Shaping a minibinder for a J domain

How does a small protein grip a surface rich in lysine and arginine? Their flexible, positively charged side chains are comfortable in water, so a binder needs to offer them acidic partners while also covering the nonpolar patches between them. This is the problem posed by our target, a J domain-containing protein from Oceanospirillaceae.

The target sequence, possibly one domain of the protein: MDYFEVLGVEKSASQDDIKKAYRRLASKLHPDRNKSEDAVERFQKIQESYDVISDPQKRKLYIEQEYTEVMNPKSFTKSYWNRVLNT

The starting minibinder, 86 residues long: MSKKEELIKLIKEFGMDEADYVKDINSFSESELDSLIFIAKWLEIDIEEDKEMLKKDLKEAIKNPKKATSEIMDKYIKKDEEEENQ

The two are predicted to dock like this:
Amino acid sequence: MDYFEVLGVEKSASQDDIKKAYRRLASKLHPDRNKSEDAVERFQKIQESYDVISDPQKRKLYIEQEYTEVMNPKSFTKSYWNRVLNT
Amino acid sequence: MSKKEELIKLIKEFGMDEADYVKDINSFSESELDSLIFIAKWLEIDIEEDKEMLKKDLKEAIKNPKKATSEIMDKYIKKDEEEENQ
């Protein structure tokens, strides 16, 4: 699922709108209010989404990556691990 | 990372002295730890904008994890809604 869809915001959303959307979702997932077994997983997903799209640089890279690297994510992961392992 | 270690890390990020809270942290139930980790991450979003108010709210949450965390969330959501309606 797209990070913008996870937060329920448009791709044109301001940083303030993204922040407010995150806070509303996070408060609904609070353990005292949401006793579903997957509340922790849902919270982690909205946190991941917020970390990416709240930062203009990460958001731009995420959008560009969706256009250009959706077709071959295995190639990206292999390249990353090769750099880590050969250092 | 354990839940206690994660909460200690978050307390440090707020510029708070974790030594003052170790005893409290060691006494919290799993449910209380979950609540505090949740609210600390929730508050951290604005930490650069209003650090002193957020530290005060986290300190209050440590005193009464279940009640204070719910009240803190409602305070900021209500504030956000009032700004949108103005």

All structures and effects here come from computation, and none from experiment.

Initially, the binder's F38, W42 and I45 cover a stretch of the target running from K19 to P31. Acidic residues in a binder loop and in helix 5 pair with target K19, K20, R23, R24 and R33. Each trial modifies the current lead, the best design so far, and is compared with it.

What does M73->W do in helix 5? Result: it ranks worse. Methionine rests against target S27 and H30, whereas the tryptophan variant cannot be placed reliably on the target. A broad, rigid ring may fit poorly where a flexible chain lies.

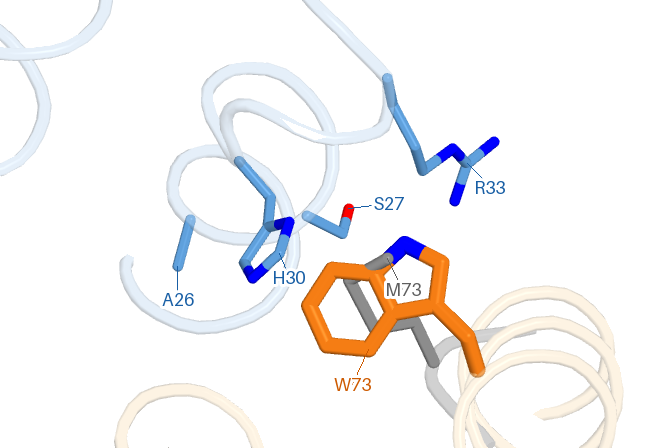
M73->W near target S27 and H30, with the old side chain in gray, the new one in orange and target residues in blue. Throughout, dashed lines are the polar contacts of just the one model drawn; some don't hold up in repeat predictions, and the text doesn't count them.

How does F38->W/D46->E/M73->R/E84->R fare? Result: it is predicted to diminish binding. No dependable complex emerges. The set alters the ring lying against target L29, H30, P31 and F43, the acid paired with K19 and R23, and the methionine at S27. It also replaces target R24's acidic partner with a positive charge. Any of these could contribute.

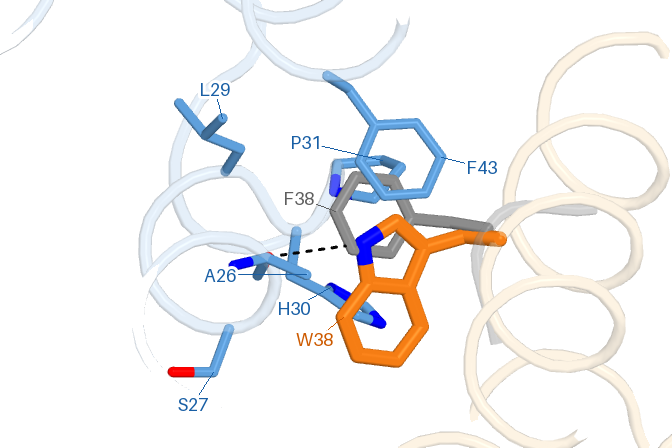
F38->W among target A26, L29, H30, P31 and F43.

What happens with S35->P in helix 3? Result: the design ranks far better and becomes the current lead. Serine's hydrogen bond to target H30 disappears, and proline only grazes H30 and P31. Elsewhere, binder F38 loses contact with A26 and binder S70 loses a backbone hydrogen bond to R33. These contacts do not explain the gain. Proline restricts the backbone, so it may favor a local shape that suits the target.

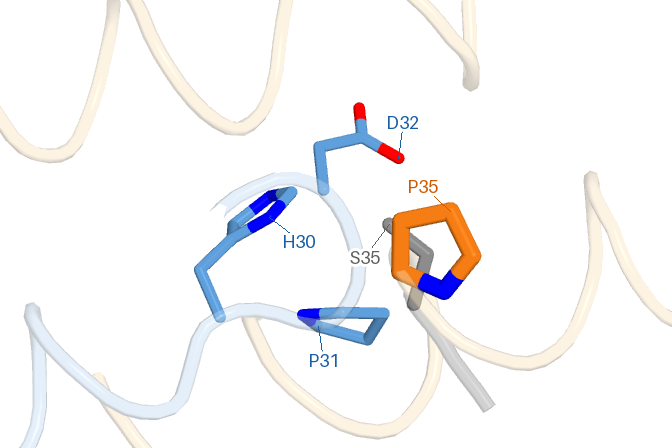
S35->P beside target H30, P31 and D32.

What is the effect of F38->W/K41->R/I45->V/D80->A? Result: it is predicted to destabilize the complex. The binder shifts position. Its W38 hydrogen-bonds to the backbone of target A26 but leaves L29, R41 moves from target F43 to Q47, and V45 still touches Y22 and Y50. Alanine at 80 gives up the salt bridge to target R23, and binder W42 and S70 lose hydrogen bonds to R23 and R33. The losses plausibly outweigh the new contacts, though no single substitution can be blamed.

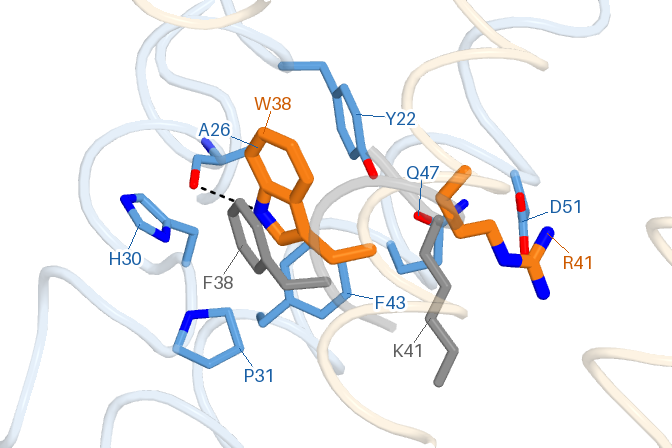
F38->W/K41->R with target A26, H30, P31, F43 and Q47.

And F38->Y/K41->L/I77->L/E84->D? Result: it ranks far worse, and its docking is uncertain. Tyrosine adds a hydroxyl to a largely nonpolar contact, while aspartate shortens the acid that reaches target R24. The leucines replace side chains lying against target F43 and near S27. Their separate effects are unknown.

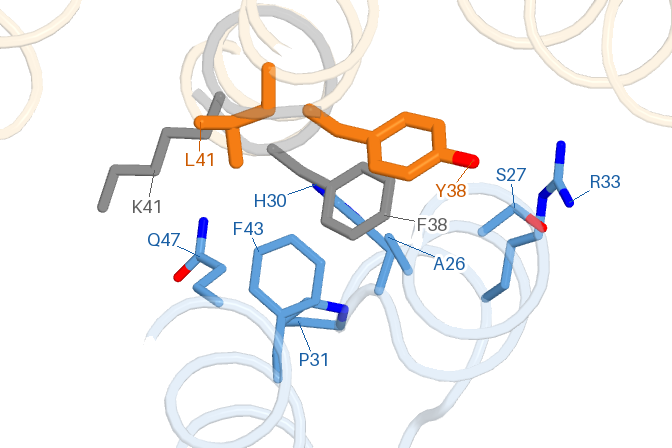
F38->Y/K41->L near target H30, P31, F43 and Q47.

What does P35->A change? Result: it is predicted to diminish binding sharply. Proline's light touch on target H30 and P31 gives way to a model with no trustworthy binding position. Since both serine and alanine trail proline, the ring and its backbone constraint seem to matter more than simply removing serine's hydroxyl.

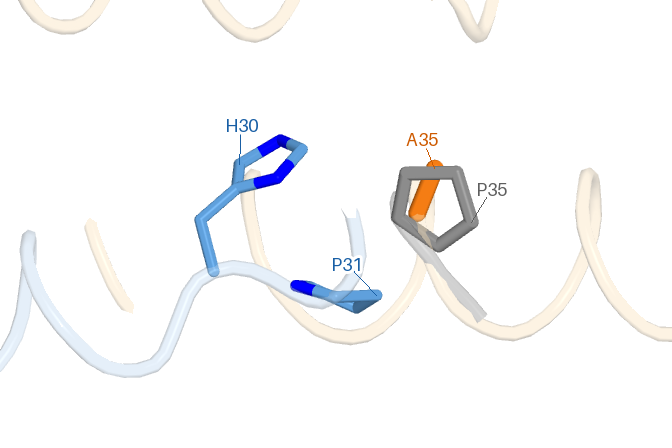
P35->A near target H30 and P31, with the variant overlaid on the earlier design's pose.

How does the interface respond to D80->T? Result: the variant ranks far worse. Aspartate in helix 5 leans on target K20 and forms a salt bridge with R23. With neutral, branched threonine, the binder finds no convincing placement, which suggests that negative charge is valuable in this basic patch.

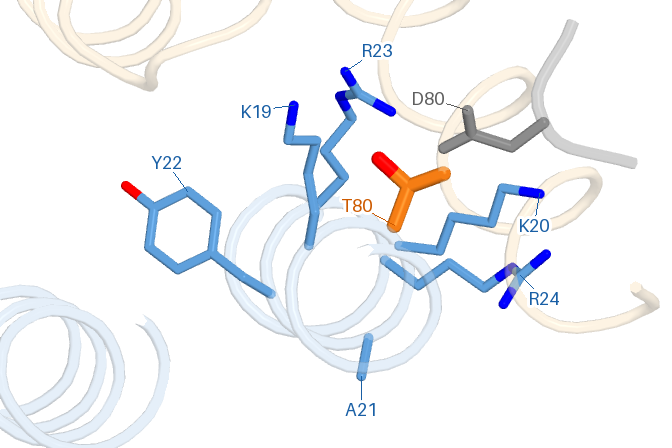
D80->T near target K20, R23 and R24, superimposed on the earlier design's pose.

What about S70->E, also in helix 5? Result: it is predicted to boost binding, and E70 joins the current lead. Serine's hydrogen bond to target R33 becomes a salt bridge, and the longer chain rests on H30. These gains apparently outweigh its closeness to the like-charged target D32.

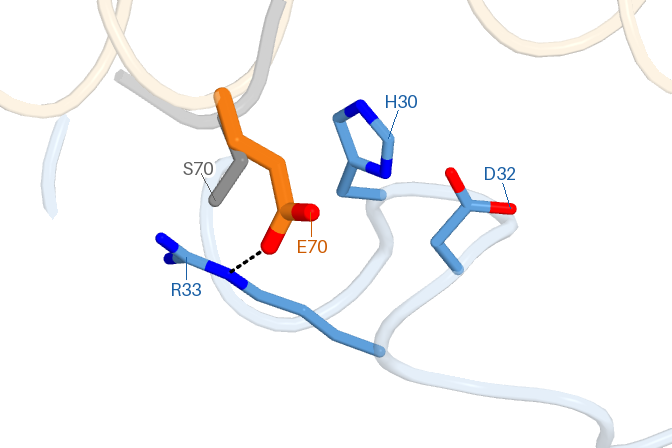
S70->E with target H30, D32 and R33.

How does W42->F compare in helix 3? Result: it ranks about the same, so the lead keeps tryptophan. Phenylalanine cannot donate tryptophan's hydrogen bond to the backbone of target R23, but it still covers R23 and A26. Binder I77 also gains contact with S27, while binder D46 loses some with K19. Aromatic packing seems sufficient at 42.

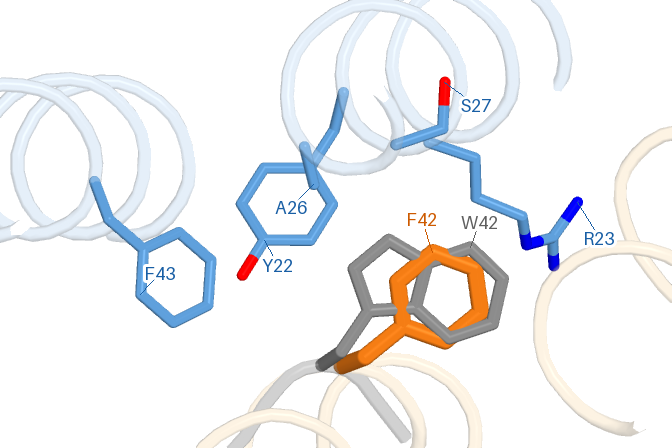
W42->F beside target R23, A26 and S27.

Where does P35->N/F38->M/W42->I/E70->H leave the design? Result: it is predicted to destabilize the complex greatly. The binding arrangement is no longer well defined. The proline, the aromatic rings over target A26 and F43, and the acid facing R33 all go at once, so the cost cannot be divided among them.

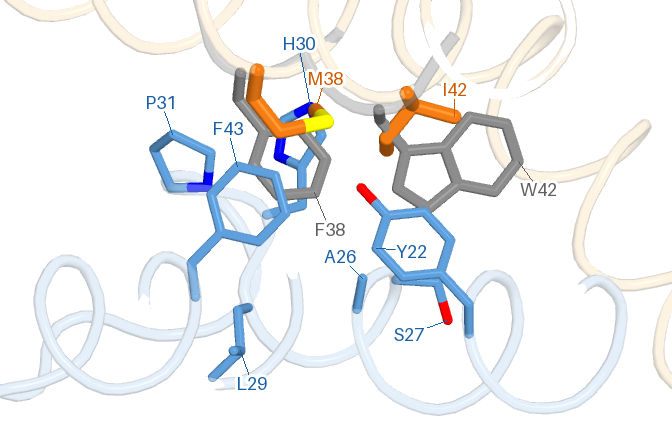
F38->M/W42->I near target A26, P31 and F43, laid onto the earlier design's pose.

What comes of W42->F/E44->K/L54->I/K63->R? Result: it ranks better, and all four substitutions enter the current lead. F42 again covers target R23 and A26, binder I45 gains contact with R23, and binder I77 settles against S27. Positions 44, 54 and 63 make no persistent target contact before or after. Because W42->F alone is neutral, the others may help indirectly, but the contacts do not show how.

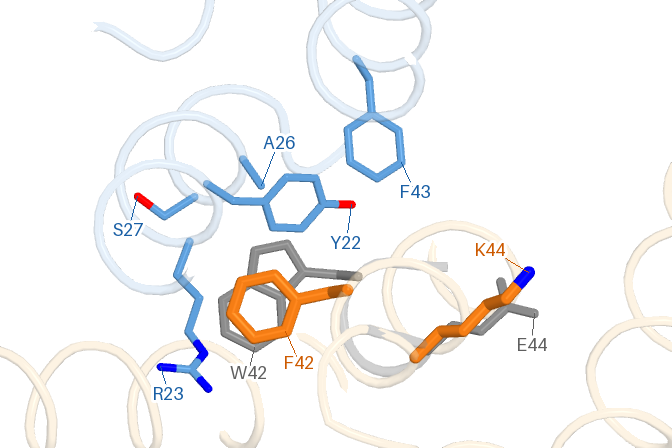
W42->F/E44->K with target Y22, R23, A26, S27 and F43.

What does F38->I do? Result: it is predicted to diminish binding greatly. Phenylalanine spans target A26, L29, H30, P31 and F43, but isoleucine reaches only P31 and F43. The neighboring binder D34 also comes away from P31. Being hydrophobic is apparently not enough, and this patch seems to need the reach of a flat ring.

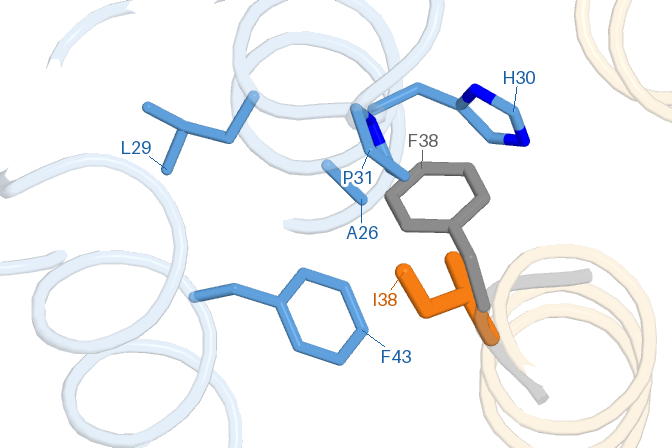
F38->I among target A26, L29, H30, P31 and F43.

How does K66->N perform? Result: the ranking is essentially unchanged, and the lead stays. This loop lysine only brushes target D32, and asparagine makes no lasting contact. Such a glancing encounter between opposite charges probably contributes little.

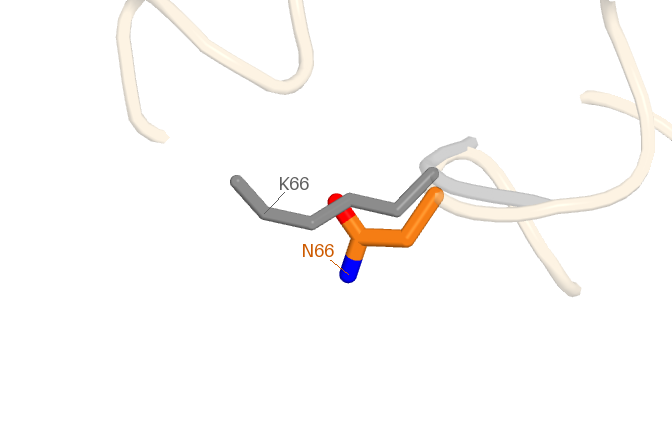
K66->N, with no target residue close enough to be drawn.

What follows from I25->L/F38->K/F42->L/D80->E? Result: it ranks far worse, with no credible docked structure. Binder position 25 lies off the interface. The other substitutions put a charge into the patch around target F43, remove the ring over A26 and lengthen the acid paired with R23. The lysine is a reasonable suspect, but it is not tested alone.

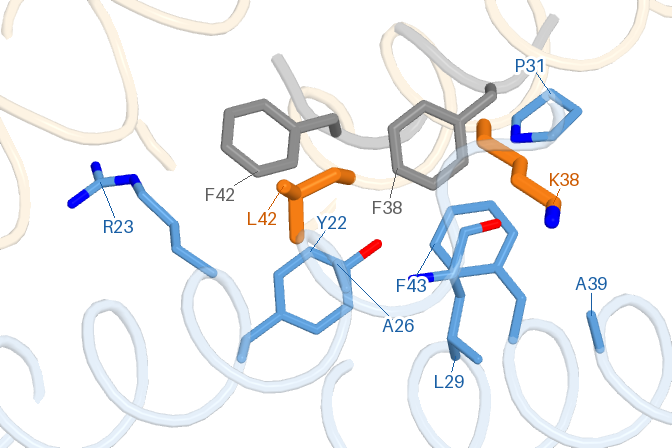
F38->K/F42->L near target R23, A26, P31 and F43, overlaid on the earlier design's pose.

What difference does M73->Q make? Result: it is predicted to leave binding about the same, and methionine is retained. Glutamine keeps the contacts with target S27 and H30, loses the one with R33 and adds a hydrogen bond to the backbone of S27. Together with the tryptophan trial, this suggests that a slender, flexible shape matters more here than polarity.

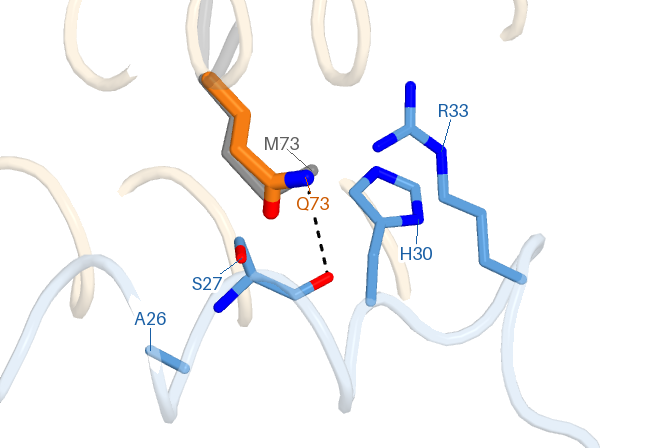
M73->Q with target S27, H30 and R33.

How does D34->G/F38->L/D74->V/E84->K fare? Result: it is predicted to destabilize the complex severely, and the binder's position becomes uncertain. The set removes a side chain touching target P31, shrinks the residue against F43, and takes acidic partners from R33 and R24. Lost packing and lost charge pairing may both contribute.

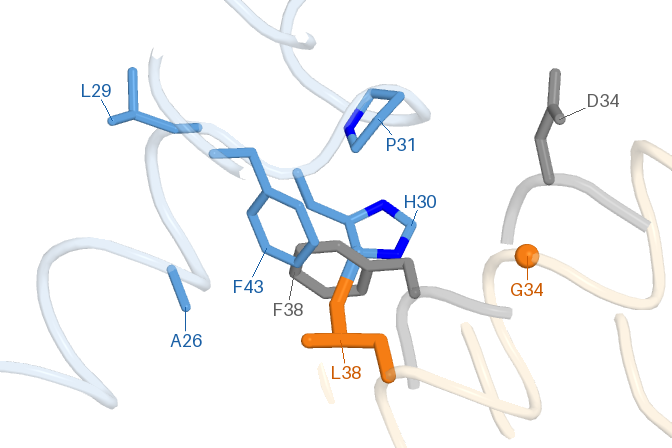
F38->L/D34->G near target L29, H30, P31 and F43.

The best design overall carries S35->P/W42->F/E44->K/L54->I/K63->R/S70->E. It ranks far better than the start, and its interface is predicted with confidence.

Its sequence: MSKKEELIKLIKEFGMDEADYVKDINSFSESELDPLIFIAKFLKIDIEEDKEMIKKDLKEAIRNPKKATEEIMDKYIKKDEEEENQ

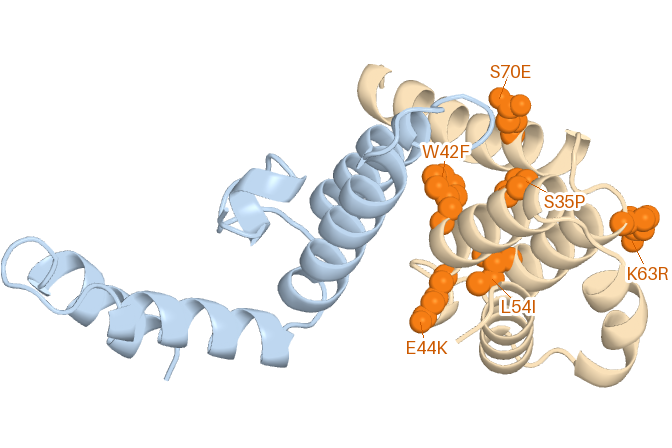
The whole final complex, with the target in pale blue, the binder in pale orange and side chains that differ from the start as orange spheres.

For this target, the predictions favor a nonpolar core bordered by acids. In the binder's core, they favor phenylalanine at 38 against target L29, H30, P31 and F43, and either phenylalanine or tryptophan at 42 over R23 and A26, with I45 covering Y22 and Y50. Proline is strongly preferred at 35 despite its modest contact, and a flexible methionine or glutamine suits 73.

Among the binder's acids, D80 facing target R23 and E70 facing R33 have the most direct support. The modelled salt bridges from D46, E49, D74, E83 and E84 complete the border, although none is tested alone. The predictions argue against swapping the phenylalanine at 38 for isoleucine, losing the proline at 35, crowding 73 with tryptophan, or taking the negative charge from 80.